The starting design was a nanobody of 123 residues for which no convincing binding position could be modelled. Its target was a Populus protein containing a ribosomal protein eL8/eL30/eS12/Gadd45 domain. All structures and binding effects described here were computed, and none was measured.

Target sequence: MVTAKKTKKTHESINNRLALVMKSGKYTLGYKTVLKSLRSSKGKLILLSNNCPPLRKSEIEYYAMLAKVGVHHYNGNNVDLGTACGKYFRVSCLSIVDAGDSDIIKTVPGDH

Starting nanobody: EVQLVESGGGLVQPGGSLRLSCAASGFTFGISILGWFRQAPGQEREFVALILSDSDRTDYSDSARGRFTISRDNAKNTVYLQMNSLKPEDTGVYFCAALVRASGFGFWLSIYWGQGTQVTVSS

Here is the predicted structure of the unmutated complex.
Amino acid sequence: MVTAKKTKKTHESINNRLALVMKSGKYTLGYKTVLKSLRSSKGKLILLSNNCPPLRKSEIEYYAMLAKVGVHHYNGNNVDLGTACGKYFRVSCLSIVDAGDSDIIKTVPGDH
Amino acid sequence: EVQLVESGGGLVQPGGSLRLSCAASGFTFGISILGWFRQAPGQEREFVALILSDSDRTDYSDSARGRFTISRDNAKNTVYLQMNSLKPEDTGVYFCAALVRASGFGFWLSIYWGQGTQVTVSS
């Protein structure tokens, strides 16, 4: 159930956009590679599960600020996010390097 | 509504000092990461300084370290950049930035920017 706003339509399901990244784009999963993607300016958007460990979350947000990259706090735990990525393992964090055919990066709120 | 309004820019001679201010509103200032970025003509916006929300821990670019000091006043919702020993290469538009919780599907942290304040260092 989605409530549309007058001037800007609410975002399409993040899961659908993420699935398209997994099929057509480039990404990295896991804390160390997510940080590396931010330090090398390759990461364009970060997603975190709602149970990502707090210290790791804080470090990721710090480096996201430095890299001018947005962070999405996924509405689900690391099992849910892993499933959304099409994986058989838990994913606490991921970095989108190239969105491919997905418009997920264009839907990030804020000034950009 | 998130608003960041910079002030304090101007023309200064090499070796001089300026203090930039950024008045913030529309978000919970005390829990946000705040920073200063700058953009020289023909270049990308680059990091200058940031300050964490919970420890006042600071970090600086190599070019700013030792000369610039970022600070915040949570009672006034204001972040500052004290710039000393200014050089011509410090010339540019200085932007206040905040990593702020945004509404939307899910939960987003997004970077919001002020409009910028011009700093010109020339003899």
């Amino acid at each position: 159930m989605v409530t549309a706003k007058k001037t800007k339509k609410t975002h399409e399901s993040i899961n659908n956009r993420l699935a398209l990244v997994m099929k057509s784009g480039k990404y990295t999963l896991g804390y160390k590679t997510v940080l590396k993607s931010l330090r090398s300016s390759k990461g364009k958007l970060i997603l975190l599960s709602n149970n990502c460990p707090p210290l790791r979350k804080s470090e990721i947000e710090y480096y996201a600020m430095l890299a001018k990259v947005g962070v999405h706090h996924y509405n689900g735990n690391n099992v849910d996010l892993g499933t959304a990525c099409g994986k058989y393992f838990r994913v606490s964090c991921l970095s989108i390097v190239d969105a491919g055919d997905s418009d997920i990066i264009k839907t990030v709120p804020g000034d950009h | 509504e998130v608003q960041l309004v910079e002030s304090g820019g101007g023309l200064v001679q090499p070796g001089g000092s300026l203090r930039l201010s950024c008045a913030a509103s529309g978000f919970t200032f005390g829990i946000s990461i705040l920073g200063w970025f700058r953009q020289a003509p023909g270049q990308e916006r680059e990091f200058v300084a940031l300050i964490l929300s919970d420890s006042d821990r600071t970090d600086y670019s190599d070019s700013a370290r030792g000369r610039f000091t970022i600070s915040r006043d949570n009672a006034k919702n204001t972040v500052y950049l004290q710039m000393n020993s200014l050089k011509p290469e410090d010339t540019g538009v200085y932007f206040c930035a905040a990593l702020v919780r945004a509404s939307g599907f899910g939960f987003w942290l997004s970077i919001y920017w002020g409009q910028g304040t011009q700093v010109t260092v020339s003899s």

Residues are numbered sequentially along each chain, without an antibody numbering scheme. Each mutant was built on, and compared with, the current lead, the best nanobody up to that point.

Ala102Val changed a residue in CDR3, the third binding loop, whose contacts could not be assigned in the starting design. The substitution was predicted to stabilize the complex greatly. The nanobody now took a defined position, with Val102 against target Pro109, suggesting that the branched side chain supplied a hydrophobic foothold. This mutant became the current lead.

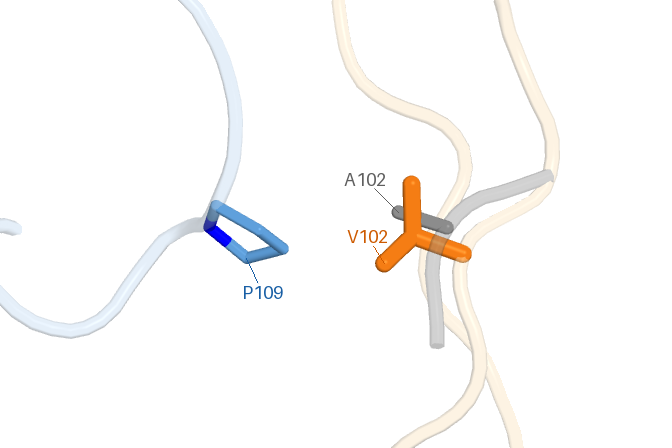
Ala102Val beside target Pro109, with the old side chain gray, the new one orange and the target blue. The close-ups each come from a single predicted structure, whose polar contacts are dashed; a bond that most other predictions lack is treated as absent in the text.

Phe105Thr replaced a CDR3 residue that lay against target His11 and hydrogen-bonded through its backbone to target His72. It was expected to hurt. Threonine only grazed target Thr10 and Asn75, and losing both earlier contacts probably accounted for the cost.

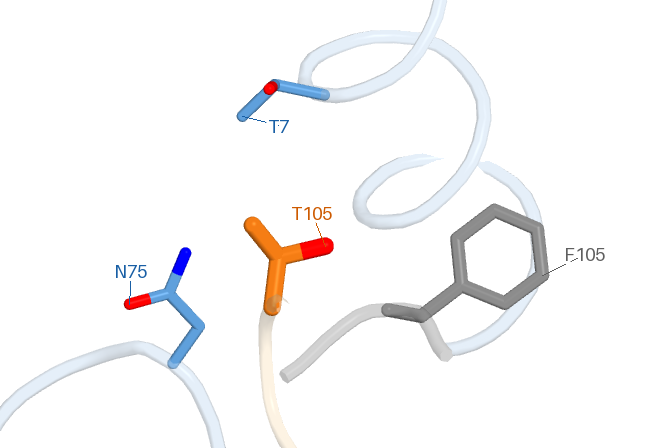
Phe105Thr in an overlay, with target Thr7 and Asn75.

Phe105Asp altered the same residue, together with Phe107Tyr. Phe107 had rested on target His73, its backbone bonded to target His72 and His73. The pair was predicted to be helpful and was carried forward. Asp105 kept its backbone bond and touched target Ile14, while Tyr107 added a hydrogen bond to target His73, although binder Leu52 and Arg57 left target Tyr62. The new hydroxyl offered a plausible reason, but neither substitution was tested alone.

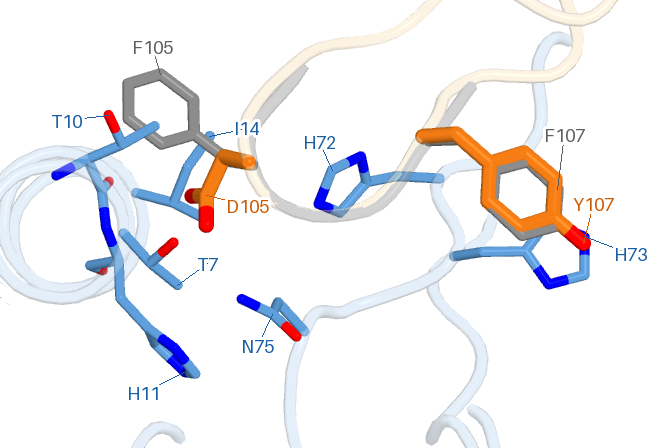
Phe105Asp and Phe107Tyr, with target His11, Ile14, His72 and His73.

Leu50Arg and Asp105Gly came together. Leu50, in CDR2, had touched target Tyr62 and Leu66, and Asp105 target Ile14 and His72. The combination was predicted to be very harmful, and no reliable binding position remained. A charge on a hydrophobic patch, a looser CDR3 or both could have been responsible.

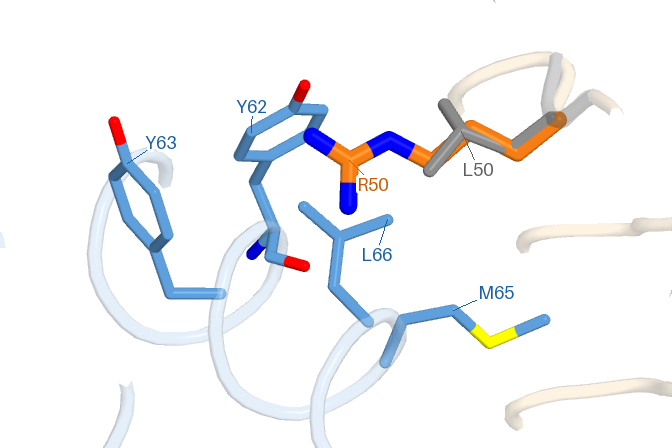
Leu50Arg in an overlay, with target Tyr62, Tyr63, Met65 and Leu66.

Gly106Glu was paired with Tyr112Trp. Gly106 had brushed target His73 and Asn75, while Tyr112 lay on target Gly110 and bonded to its backbone. Marked destabilization was predicted. Glu106 gained a hydrogen bond to target Thr10, but binder Asp105 lost target Ile14 and His72, and Trp112 kept its packing without the bond. Crowding of the loop and removal of the hydroxyl were both possible causes.

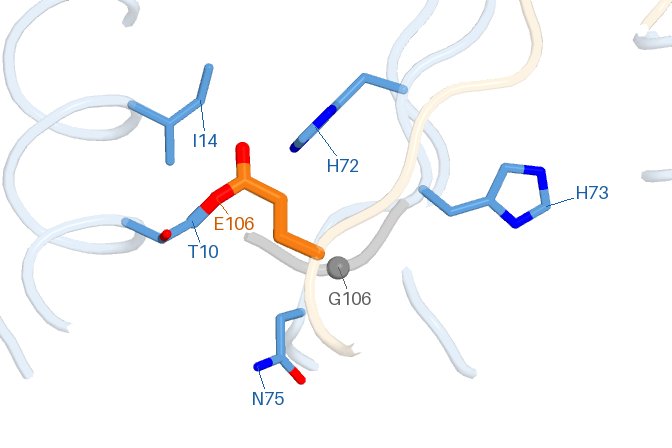
Gly106Glu, with target Thr10, Ile14, His72, His73 and Asn75.

Tyr107Thr shortened the side chain that lay against target His73 and hydrogen-bonded to it. This was predicted to be harmful. Threonine retained some packing and the backbone pairing there, but lost the side-chain bond and the backbone bond to target His72. It apparently lacked the reach and flat surface of tyrosine.

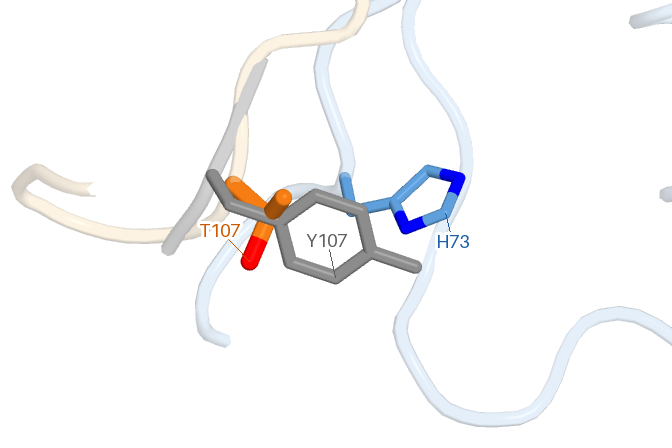
Tyr107Thr beside target His73.

Gly106Leu placed a branched side chain where glycine had skimmed target His73 and Asn75. It was expected to hurt badly. Leucine found no lasting partner, and despite new contacts elsewhere, binder Val102 and Asp105 lost theirs. The loop probably needed glycine's small size or backbone freedom to seat its neighbours.

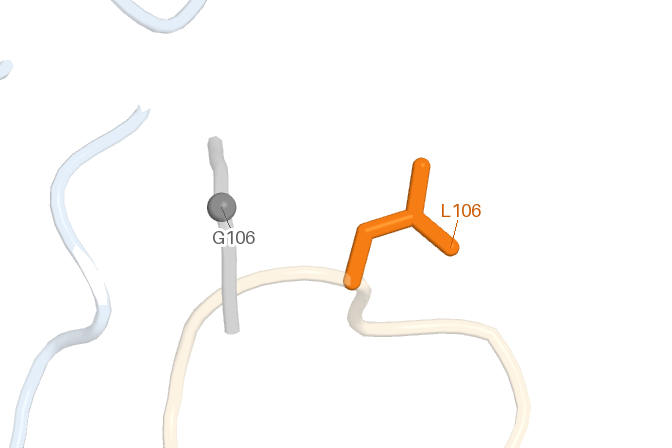
Gly106Leu in an overlay, with no target residue near enough to draw.

Tyr107Gly removed the ring that rested on target His73. The complex was predicted to be strongly destabilized. Only the backbone pairing survived at this position, and binder Asp105 and Leu109 also lost contacts, suggesting that the ring helped to position the surrounding loop.

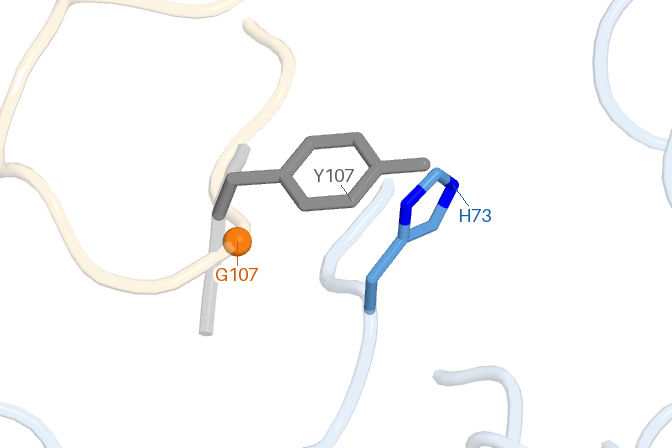
Tyr107Gly beside target His73.

Asp105Gln lengthened and neutralized the residue touching target Ile14 and His72. It was predicted to be harmless but no improvement, so the current lead stood. Glutamine gave up the packing and kept the backbone bond to target His72, which seemed to matter more than the negative charge.

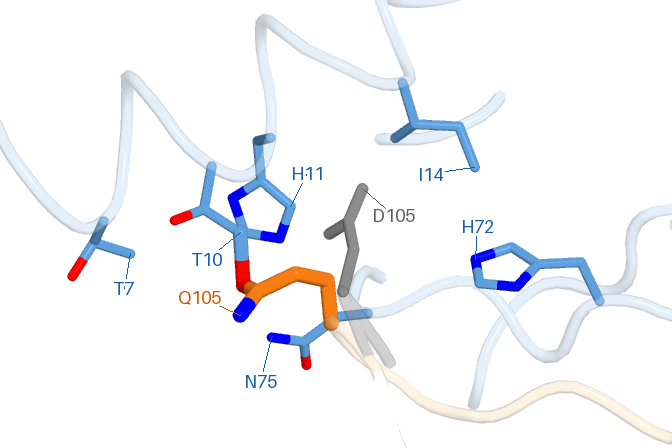
Asp105Gln, with target Thr10, His11, Ile14 and His72.

Asp59Glu added a methylene group to a CDR2 residue that both touched and hydrogen-bonded to target Tyr62. The substitution was expected to hurt. Packing persisted but the bond disappeared, probably because the longer chain carried the same charge out of alignment.

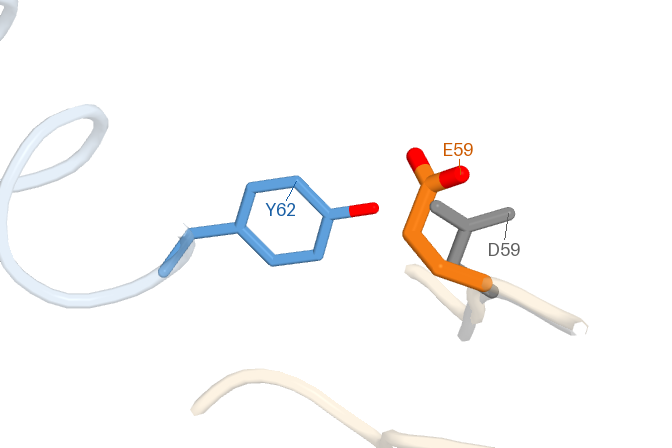
Asp59Glu beside target Tyr62.

Tyr107Gly was next combined with Leu109Val. Both original residues had touched target His73, and Leu109 also met target Glu61 and paired with the backbone of target Val71. The mutant was predicted to be very harmful. Val109 kept that pairing but shifted its packing from target Glu61 to Val71. Because removing the tyrosine had been very costly alone, valine's share remained unclear.

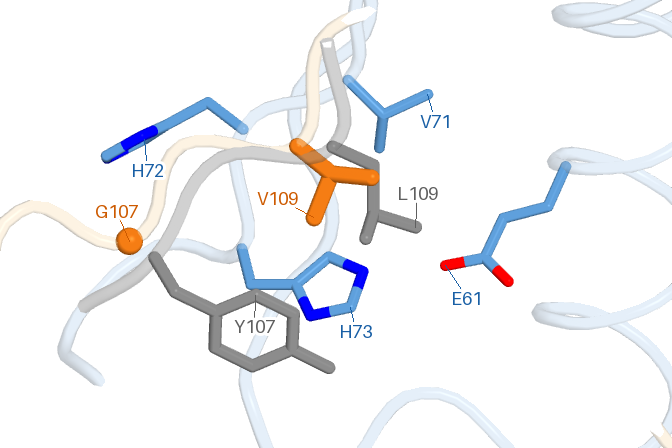
Leu109Val and Tyr107Gly, with target Glu61, Val71, His72 and His73.

Ala98Met enlarged a residue at the base of CDR3 in marginal contact with target Met65. It was predicted to destabilize the complex severely. Methionine made no better contact, while hydrogen bonds from binder Tyr107 to target His73, and from binder Ile111 and Trp113 to target Asp111, vanished. The extra bulk may have displaced the loop.

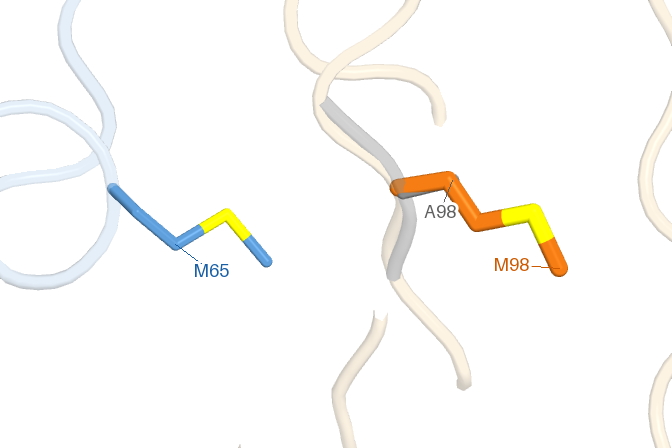
Ala98Met beside target Met65.

Leu52Met changed a CDR2 residue that had no consistent target partner in the current lead. It was expected to help, and this mutant took over as the current lead. Met52 reached target Tyr62 and binder Arg57 returned to the same ring, although binder Asp105 left target Ile14. The longer, flexible side chain probably fitted against the aromatic surface more readily than leucine.

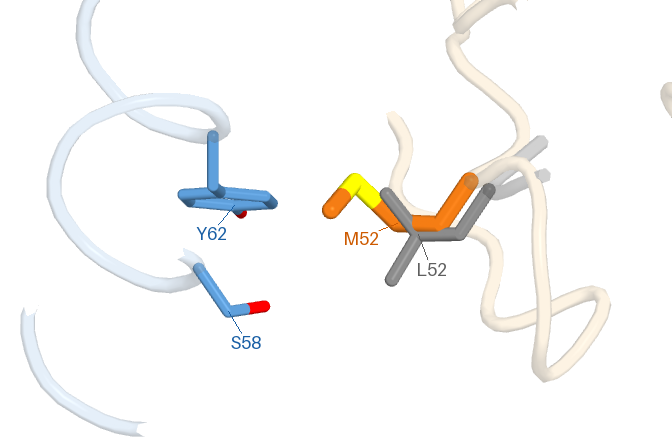
Leu52Met, with target Ser58 and Tyr62.

Trp108Gln replaced an indole nestled among target Ile14, Leu45, His72, Val108 and Pro109. The predicted effect was very harmful. Glutamine hydrogen-bonded to target His72 and still touched target Val108, but lost the other partners. A polar bond apparently could not compensate for vacating a largely hydrophobic pocket.

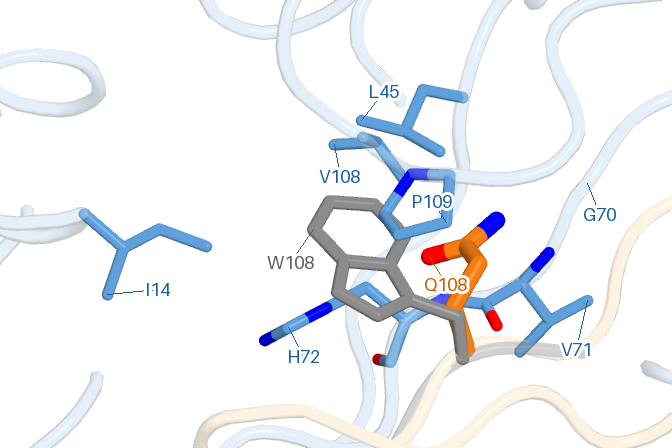
Trp108Gln, with target Ile14, Leu45, His72, Val108 and Pro109.

Asp105Tyr accompanied Tyr107Gly in another mutant. Asp105 by now lay against target Thr10 and His11, still bonded to target His72, and Tyr107 remained on target His73. Together the substitutions were expected to hurt greatly. Tyr105 made no persistent contact and Gly107 made only backbone bonds, so a ring at 105 did not appear to replace the one at 107.

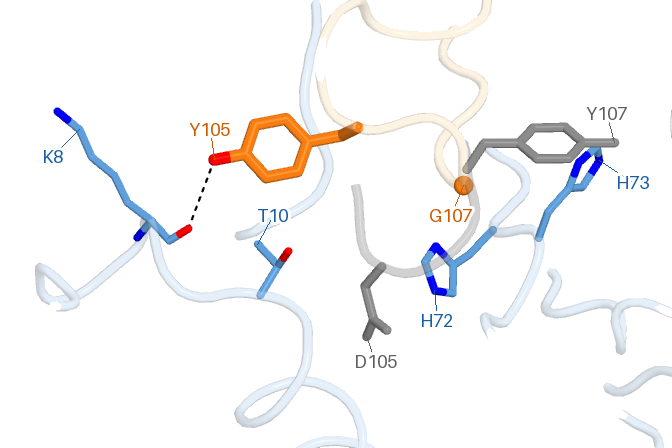
Asp105Tyr and Tyr107Gly in an overlay, with target Lys8, Thr10, His72 and His73.

Ser110Thr added a methyl group to a residue that touched target Pro109 and bonded to its backbone. The change was predicted to be neutral and was not kept. Threonine preserved the bond, presumably through its hydroxyl, but not the packing. Binder Ile111 and Trp113 lost their bonds to target Asp111 as other contacts formed, suggesting that those bonds were replaceable.

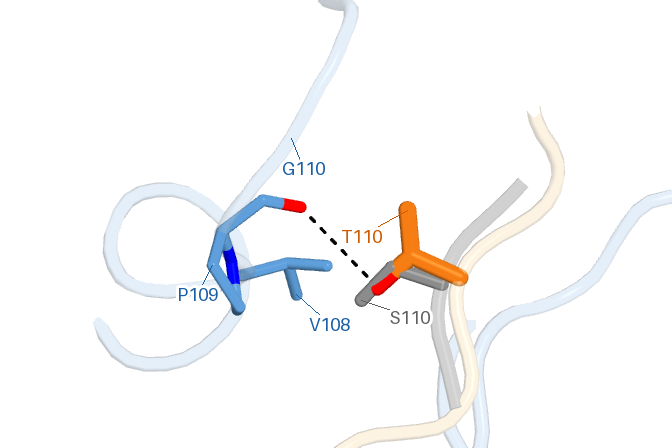
Ser110Thr, with target Val108, Pro109 and Gly110.

Tyr107Gly was also made alone in the Met52 background, taking the ring away from target His73. It was predicted to destabilize the complex sharply. Glycine kept only the backbone pairing, while binder Val102 left target Pro109 and binder Asp105 lost target Thr10 and His72. Better CDR2 packing seemingly had not made the ring dispensable.

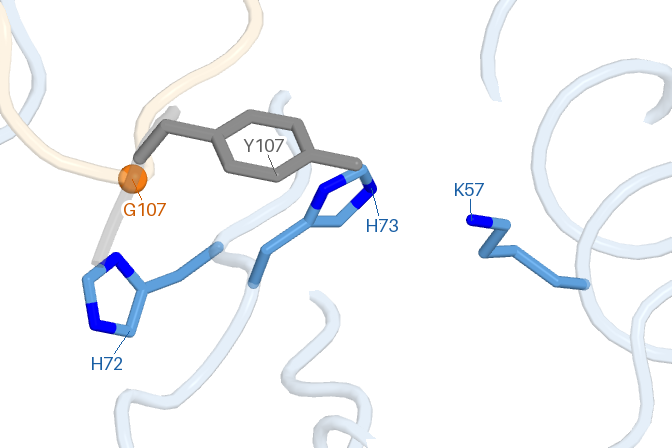
Tyr107Gly, with target Lys57, His72 and His73.

Met52Tyr and Arg57Lys altered two residues lying against target Tyr62, of which Arg57 also formed a salt bridge with target Glu59. This pair was expected to hurt substantially. Tyr52 scarcely met the target ring, and Lys57 held no regular contact despite its conserved charge. A rigid ring at 52 or shorter reach at 57 could have been the cause.

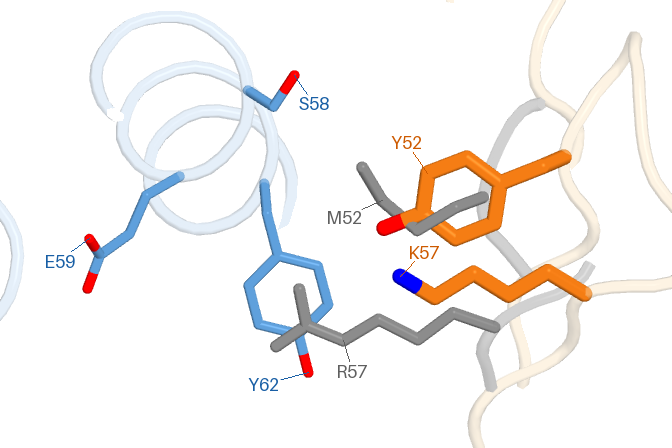
Met52Tyr and Arg57Lys, with target Ser58, Glu59 and Tyr62.

Ala97Tyr was combined with Leu109Gln. Ala97 had lightly touched target Met65, while Leu109 sat against target Glu61 and His73 and paired with target Val71. The substitutions were predicted to be highly harmful, leaving no dependable model of the complex. Bulk at the loop base or lost hydrophobic packing might have been to blame, but no contacts were available to decide.

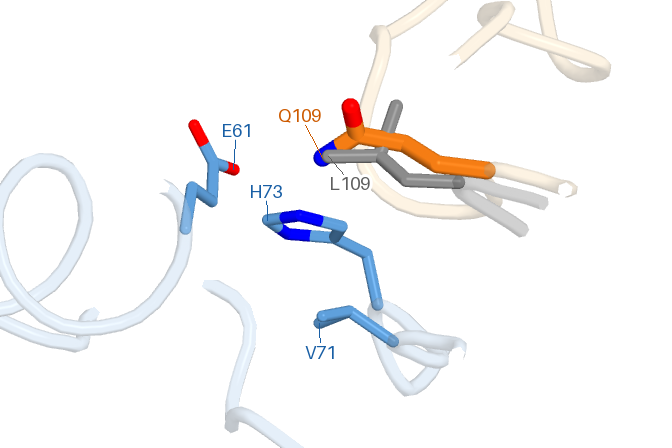
Leu109Gln in an overlay, with target Glu61, Val71 and His73.

The best design of the series carried Leu52Met, Ala102Val, Phe105Asp and Phe107Tyr. It had a confidently modelled interface and was predicted to bind far better than the start.

Final nanobody: EVQLVESGGGLVQPGGSLRLSCAASGFTFGISILGWFRQAPGQEREFVALIMSDSDRTDYSDSARGRFTISRDNAKNTVYLQMNSLKPEDTGVYFCAALVRVSGDGYWLSIYWGQGTQVTVSS

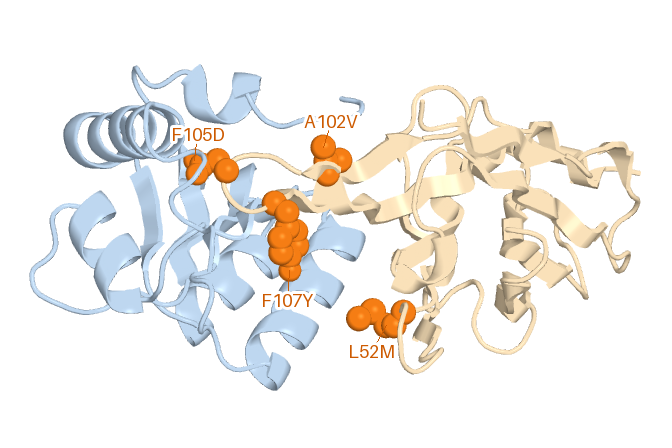
The final complex, with the target pale blue, the nanobody pale orange and the side chains differing from the start as orange spheres.

Against this target, the predictions favored a CDR3 whose backbone paired with the target strand at Val71 and His73, held there by well-fitted side chains. On the binder, these were valine at 102 against target Pro109, tyrosine at 107 on target His73, and tryptophan at 108 in the hydrophobic pocket. Binder position 105 accepted aspartate or glutamine, both preserving the backbone bond to target His72, and 110 accepted serine or threonine.

Along the target helix bearing Tyr62, Met65 and Leu66, the favored binder offered hydrophobic Leu50 and Met52, a short hydrogen-bonding Asp59, and Arg57 reaching target Glu59. The predictions disfavored bulk at binder positions 98 and 106, removal of the rings at 107 and 108, and a longer acid at 59. Substitutions at 50, 57, 97, 109 and 112 fared poorly too, but were tried only in pairs, so their individual costs remained uncertain.